User: The target is a putative serine-protein kinase from Rhodobacterales.

Target sequence: MESEQLRPFRVCVESGQYAAREALREFLDALRPLKLDVEESGTIELVLAEVLNNIVEHAYPPSQPSGPIAIECAHRQDGLILKIKDEGHAMPDGKMPLGELTPLDVELEDMPEGGFGWFLISHLAKDVRYARVGHENHLNMRLAVGTS

Starting binder: SREREKAERLRRDAPILLEEAGKALERFVAETIPEDVDPEEARRRIAAYASTLLRVVAEILEERARQ

Predicted starting complex, target first:
Amino acid sequence: MESEQLRPFRVCVESGQYAAREALREFLDALRPLKLDVEESGTIELVLAEVLNNIVEHAYPPSQPSGPIAIECAHRQDGLILKIKDEGHAMPDGKMPLGELTPLDVELEDMPEGGFGWFLISHLAKDVRYARVGHENHLNMRLAVGTS
Amino acid sequence: SREREKAERLRRDAPILLEEAGKALERFVAETIPEDVDPEEARRRIAAYASTLLRVVAEILEERARQ
């Protein structure tokens, strides 16, 4: 049986302590037609919570004004294509927190702040790419969930 | 031996990753699950998050031990 394809959608929230709560409520509601199983749902919640927490902490630190975070989602045969955008501060050196390092490349005693969350994201998501585009941070990835 | 080095790495790495996982789960429960969501749904989502989290930690530990 073929699964029903979901129309692309977008969730927008303001940065803040509860941004992940607000975004996931809307995001999970939009995904309901896919009828994902518990493992797939857990993957989505874990990845998005960690991504949003990182944005709130790095792109919109407490010393700066809050700002928008947008999550764009497209459903394809090989999973969910995510584009997460914000207008906050760029990542240091224009790179992801650990650059190209993986959990295999880091002594855990020396793990930088935020590194554990990034290990989780990098383990669960495919094709993770960060870029600064104009005044926006763009984080792209694919989650291998909802596949056919 | 390779087997001794694998076991030693696991004993060193596991406590570190489990401590970080506990912090992540605590934050998820405290800040991400809506307070007004149905209690049964909250339990299900927390269980799914925790299950996924621990599976990833276990996979990371295994991968590191194989190096």

Reply: All the structures and binding effects discussed here come from computation, not measurement.

User: Give me a call on V57G in the binder: keep, cut, or indifferent?

Reply: Cut; predicted binding worsens. Val57, in the binder's second helix, rests against the target's Phe116, and glycine has no side chain to reach it. Glycine also tends to loosen helices, which may contribute. The starting binder remains the parent sequence, the one we build on and compare against.

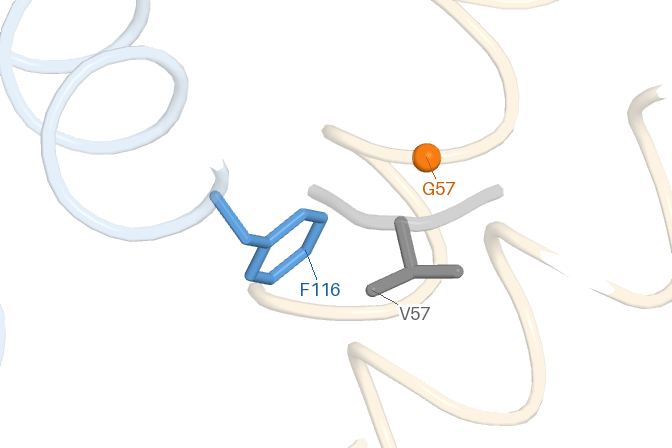
V57G beside target Phe116, with the old side chain gray, the new one orange and target residues blue. These views use one predicted model apiece and draw its polar contacts as dashes; the discussion ignores those that don't recur across predictions.

User: Does the design with F28M, T32I and A48G show enhanced affinity over the parent sequence?

Reply: Yes, predicted affinity is enhanced. In the binder's first helix, Phe28 meets target Glu45, whereas flexible Met28 also reaches Leu46 and Ala49. Ile32 keeps threonine's contact with target Ala20 and adds Leu24 and Ala49. In the second helix, Gly48 gives up only marginal contacts. Broader nonpolar packing probably explains the gain, though no single substitution can be credited. All three enter the parent sequence.

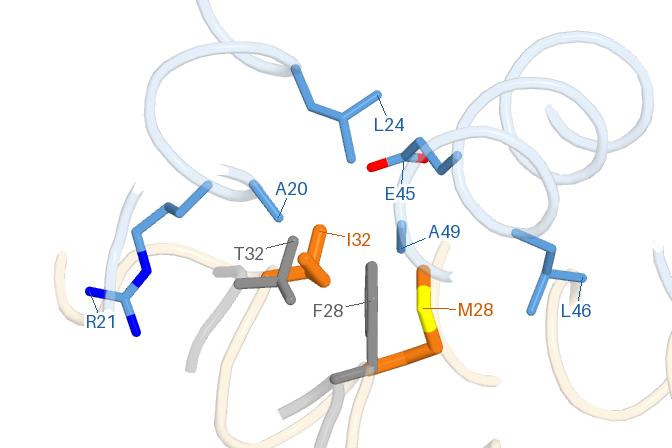
T32I and F28M with target Ala20, Arg21, Leu24, Glu45, Leu46 and Ala49.

User: Does T52V improve binding to the target?

Reply: Yes, it is predicted to. Thr52, in the binder's second helix, lies against target Leu46 and Leu124. Valine keeps both contacts and, along with neighboring Ser51, also packs against target Glu39. Exchanging a hydroxyl for a methyl at nearly the same size likely suits those leucines. Val52 joins the parent sequence.

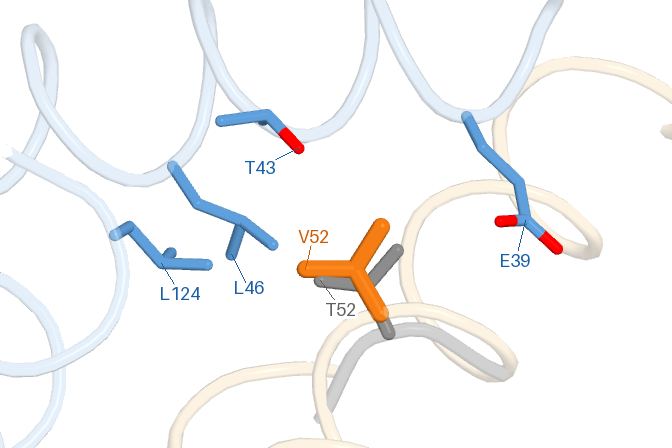
T52V with target Glu39, Thr43, Leu46 and Leu124.

User: Do E20F, E31L and Y49F together leave affinity intact?

Reply: No, computed affinity drops. Binder Phe20 touches target Met111 and Phe116 just as glutamate does, and Leu31 adds packing against target Ala20 and Arg21. However, Phe49 lacks the hydroxyl that hydrogen-bonds to target Glu45, and binder Ile32 loses target Ala20 and Leu24. These losses may outweigh the added packing. The parent sequence stays.

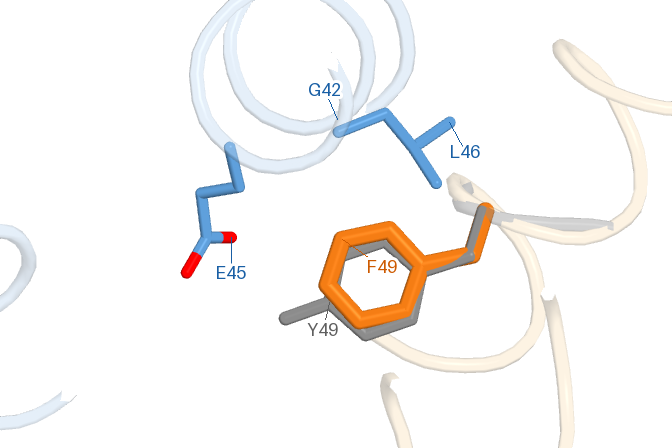
Y49F with target Gly42, Glu45 and Leu46.

User: Would the R64L design bind better or worse than the parent sequence?

Reply: Worse, by prediction, so arginine stays. Near the end of the binder's second helix, Arg64 hydrogen-bonds to the backbone of target Pro103 and Val106 and lies along Leu104 and Leu108. Leucine retains only Leu104, and binder Ile60 and Glu63 lose interactions with target His123. The site appears to reward arginine's reach and hydrogen-bond donors.

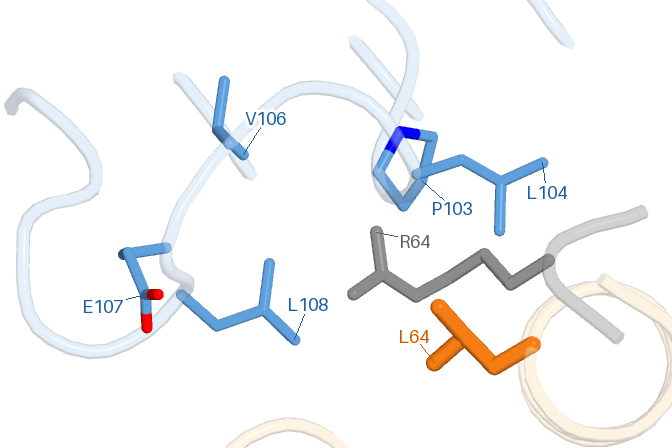
R64L with target Pro103, Leu104, Val106, Glu107 and Leu108.

User: What is your call on E63I, R64F and Q67M: keep, cut, or indifferent?

Reply: Cut; modelled binding worsens sharply. Binder Ile63 loses glutamate's hydrogen bond and packing with target His123. Phe64 touches target Pro103 and Leu108 but cannot make arginine's backbone hydrogen bonds. At the binder's tip, Met67 adds target Pro103 to the existing Leu104 contact. Nonpolar contact seems a poor exchange for these hydrogen bonds.

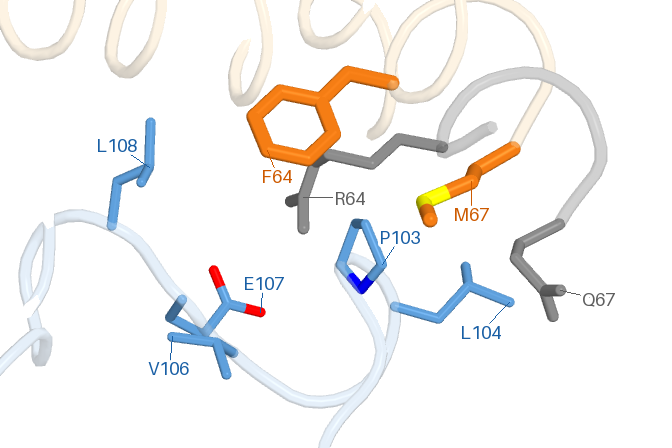
R64F and Q67M with target Pro103, Leu104, Val106, Glu107 and Leu108.

User: Does E59N enhance affinity over the parent sequence?

Reply: No, expected affinity is comparable. Glu59, in the binder's second helix, only grazes target His123, and asparagine does the same, so there seems little to gain or lose. The substitution is not carried forward.

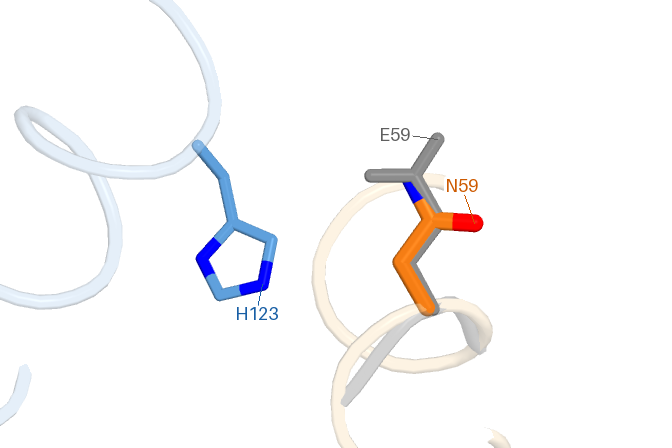
E59N beside target His123.

User: Does I16K improve binding?

Reply: No, it's roughly neutral in the prediction. Ile16, in the binder's first helix, leans on target loop residues Leu108 and Glu109, while lysine merely brushes Leu108. Binder Val57 also loses target Phe116, suggesting that none of these contacts is decisive. Ile16 stays.

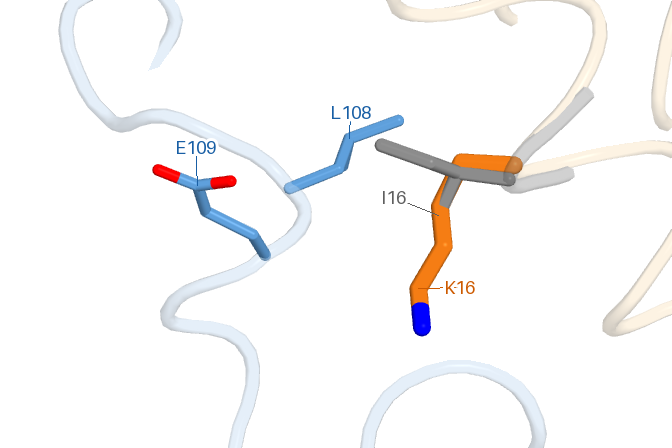
I16K with target Leu108 and Glu109.

User: Is affinity left intact by L17A, E20L and A24V?

Reply: Yes, predicted affinity is intact. Along the binder's first helix, Ala17 gives up leucine's packing against target Leu108 and Phe116, Leu20 keeps glutamate's partners, and Val24 reaches target Phe116 and Leu120 where alanine makes scant contact. The gains and losses may cancel. The parent sequence is unchanged.

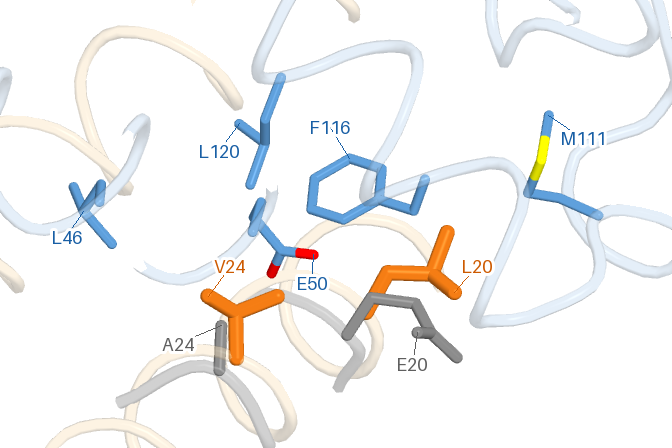
E20L and A24V with target Leu46, Glu50, Met111, Phe116 and Leu120.

User: Would a design with E20I, Y49L and R64N bind better or worse?

Reply: It is predicted to bind worse than the parent sequence, and is set aside. Binder Ile20 adds contact with target Leu108, but Leu49 loses the hydrogen bond to target Glu45, and the shorter Asn64 loses those to the target backbone. Binder Met28 also slips off target Glu45 and Ala49. The missing hydrogen bonds are plausible causes, though their effects cannot be separated.

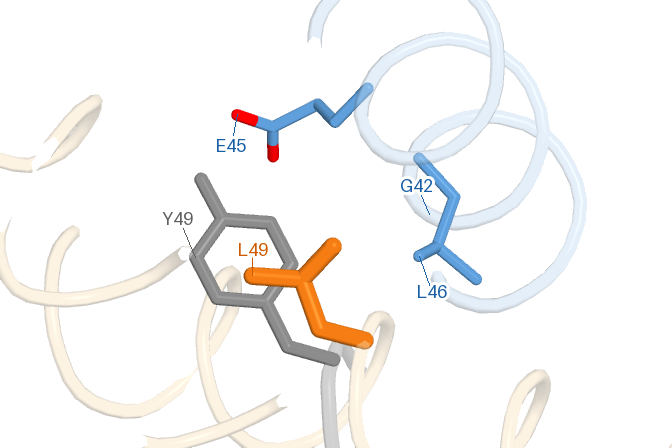
Y49L with target Gly42, Glu45 and Leu46.

User: Keep, cut, or indifferent on E20L, M28Q and I33A?

Reply: Cut; computed binding worsens. Binder Met28 spans target Glu45, Leu46 and Ala49, whereas the more polar Gln28 holds only Leu46. Binder Leu20 loses target Met111, and loop position 33 skims target Arg21 either way. Thinner packing may be responsible, despite new salt bridges to target Arg21 and Arg25.

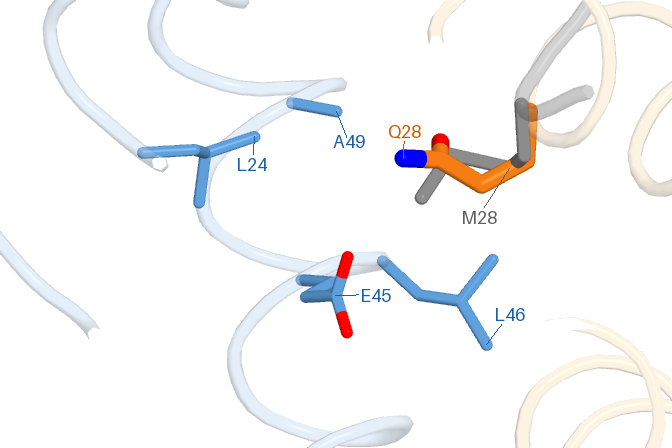
M28Q with target Leu24, Glu45, Leu46 and Ala49.

User: Does the E20N design show enhanced affinity?

Reply: No, it is predicted to be comparable. Binder Glu20 lies against target Met111 and Phe116, and the shorter asparagine reaches only Phe116. The Met111 contact therefore looks dispensable. The parent sequence keeps Glu20.

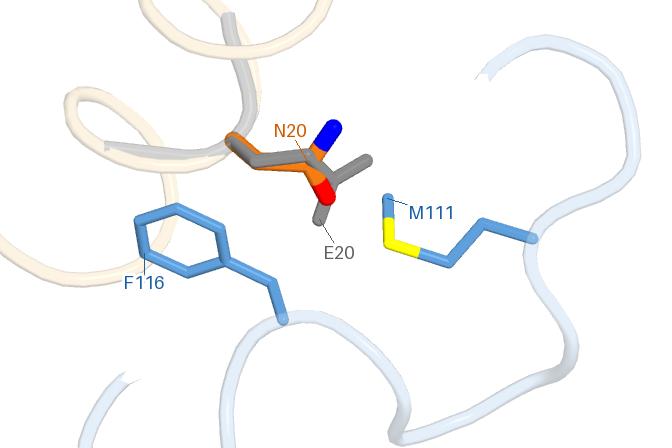
E20N with target Met111 and Phe116.

User: Do M28R, R44F and L53E improve binding to the target?

Reply: No, they make modelled binding worse. Binder Arg28 keeps target Leu46 and Ala49 and forms a salt bridge with Glu50, while Phe44 settles against target Val38, which arginine hardly reaches. But binder Leu53 sits among target Leu46, Phe116 and Leu120, and Glu53 retains only Phe116. A charge in that oily patch is a likely cost, though it is not tested alone. None is kept.

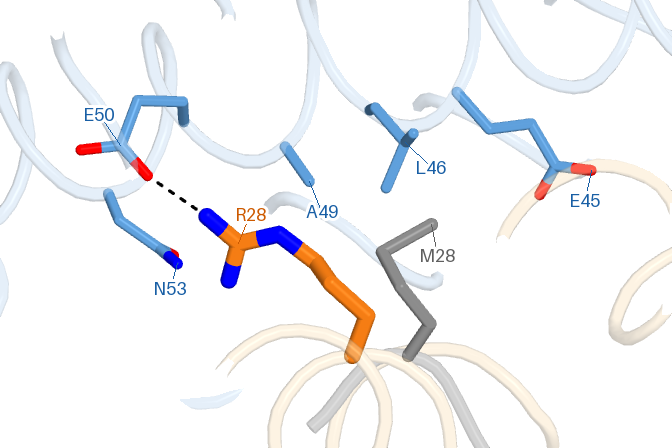
M28R with target Glu45, Leu46, Ala49, Glu50 and Asn53.

User: Does D13E leave the binder's affinity intact?

Reply: Yes, expected affinity is intact. Either acidic side chain at this first-helix position rests on target Leu108. A salt bridge appears between binder Arg12 and target Glu109 without evident benefit, and Asp13 stays.

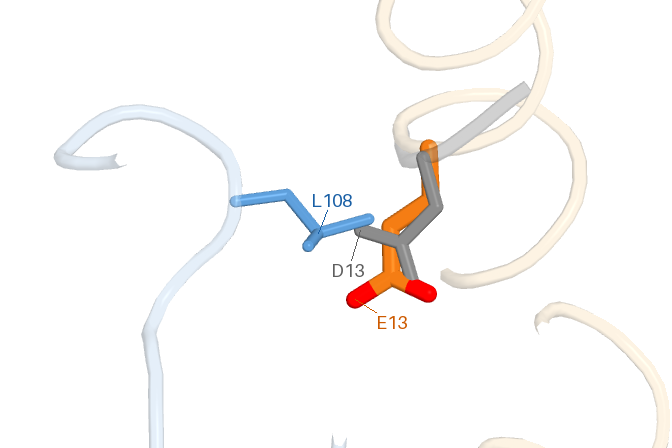
D13E beside target Leu108.

User: Would the P34V, G48D and E59Q design bind better or worse than the parent sequence?

Reply: Far worse, according to the prediction, and it is dropped. In the parent sequence, binder Pro34, Gly48 and Glu59 only brush target Arg21, Val38 and His123, respectively. The new design cannot be placed reliably on the target, so contacts do not explain the result. Losing a loop proline or adding an acid near an acidic target helix might matter, but that is conjecture.

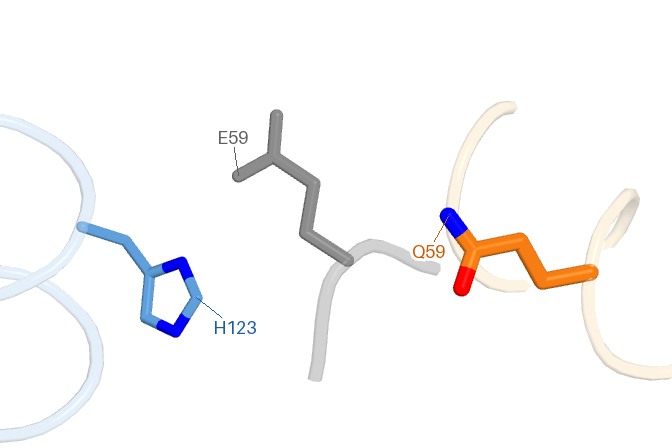
E59Q beside target His123, with the design laid onto the parent sequence's pose.

User: Give me a call on D13S, I16V and V52D: keep, cut, or indifferent?

Reply: Cut; predicted binding worsens greatly. Binder Asp52 gains a hydrogen bond to target Thr43, but replaces valine's nonpolar surface with a charge against target Leu46 and Leu124, close to the similarly charged Glu39. Binder Ser51 loses its hold on that glutamate, while Ser13 and Val16 make less contact with the target loop. Charge burial and repulsion at 52 are the likeliest causes, since other substitutions at 13 and 16 are tolerated.

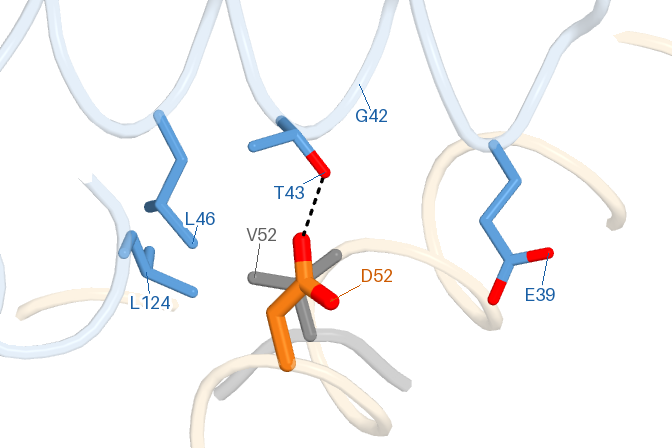
V52D with target Glu39, Gly42, Thr43, Leu46 and Leu124.

User: Is affinity enhanced over the parent sequence with D13N?

Reply: No, computed affinity is comparable. Binder Asn13 meets target Leu108 as aspartate does, suggesting that the charge matters little here. Asp13 is retained.

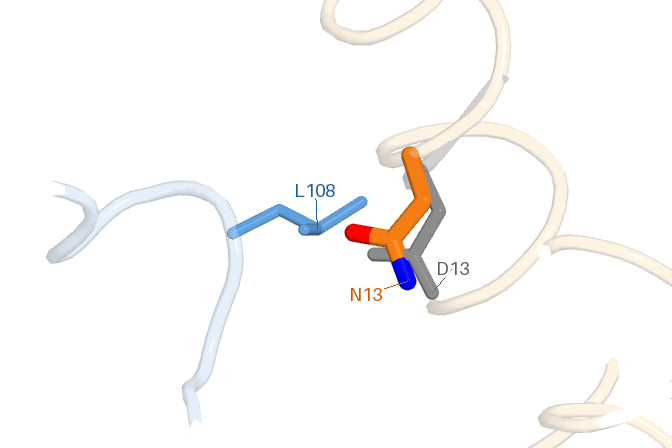
D13N beside target Leu108.

User: Does E20M improve binding?

Reply: No, it's predicted to be roughly neutral. Binder Met20 covers target Met111 and Phe116, as glutamate does. That phenylalanine gains binder Ala24 as a neighbor but loses Leu17 and Val57, so the packing seems merely redistributed. The parent sequence stands.

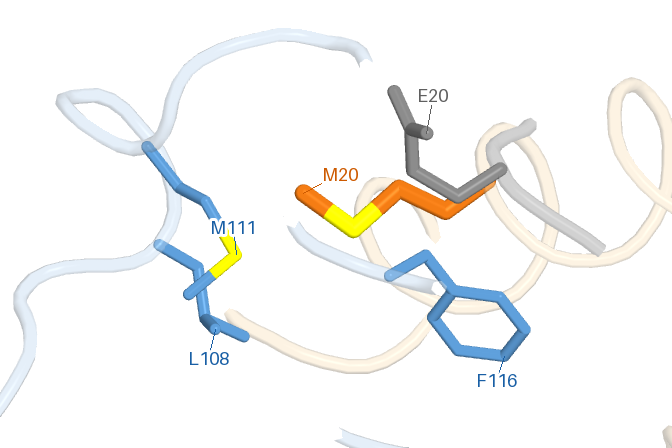
E20M with target Leu108, Met111 and Phe116.

User: Which design comes out best overall?

Reply: The one carrying F28M, T32I, A48G and T52V. It is predicted to bind better than the starting binder, and its interface is modelled with confidence.

Final sequence: SREREKAERLRRDAPILLEEAGKALERMVAEIIPEDVDPEEARRRIAGYASVLLRVVAEILEERARQ

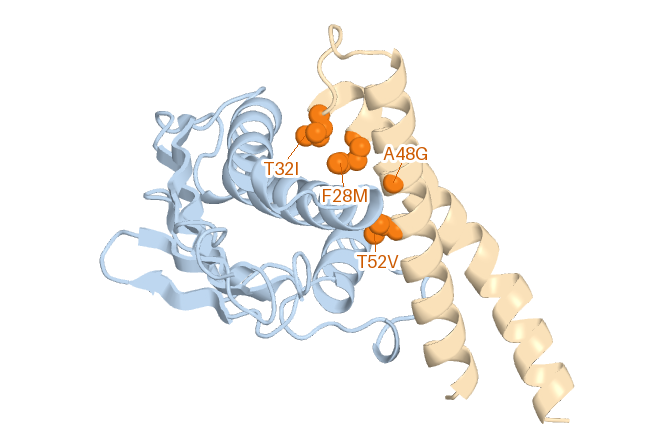
The whole final complex, with the target pale blue, the binder pale orange and side chains that differ from the start as orange spheres.

User: What does this target want from a binder?

Reply: The predictions favor a nonpolar center with polar anchors around it. Binder Val52, Leu53, Val56, Val57 and Ile60 cover the target surface around Leu46, Phe116, Leu120, His123 and Leu124. The clearest preference is at 52, where valine alone improves on threonine. Binder Met28 and Ile32, favored as part of a group with Gly48, extend the packing to target Ala20, Leu24 and Ala49.

Among the anchors, the predictions favor binder Arg64, long enough to donate hydrogen bonds to the target backbone at Pro103 and Val106. Binder Tyr49 and Glu63, bonding to target Glu45 and His123 respectively, also look worth keeping, though that evidence comes from combined substitutions. Binder Arg45 and Arg55 pair with target Glu45 and Glu39, but are never varied.

Binder positions 13, 16, 20 and 59 tolerate the single substitutions tried, without predicted gain. The predictions disfavor glycine at 57 and leucine at 64, along with designs that put acids at 52 or 53, put polar side chains at 28, or trade the anchoring hydrogen bonds for hydrophobic contact.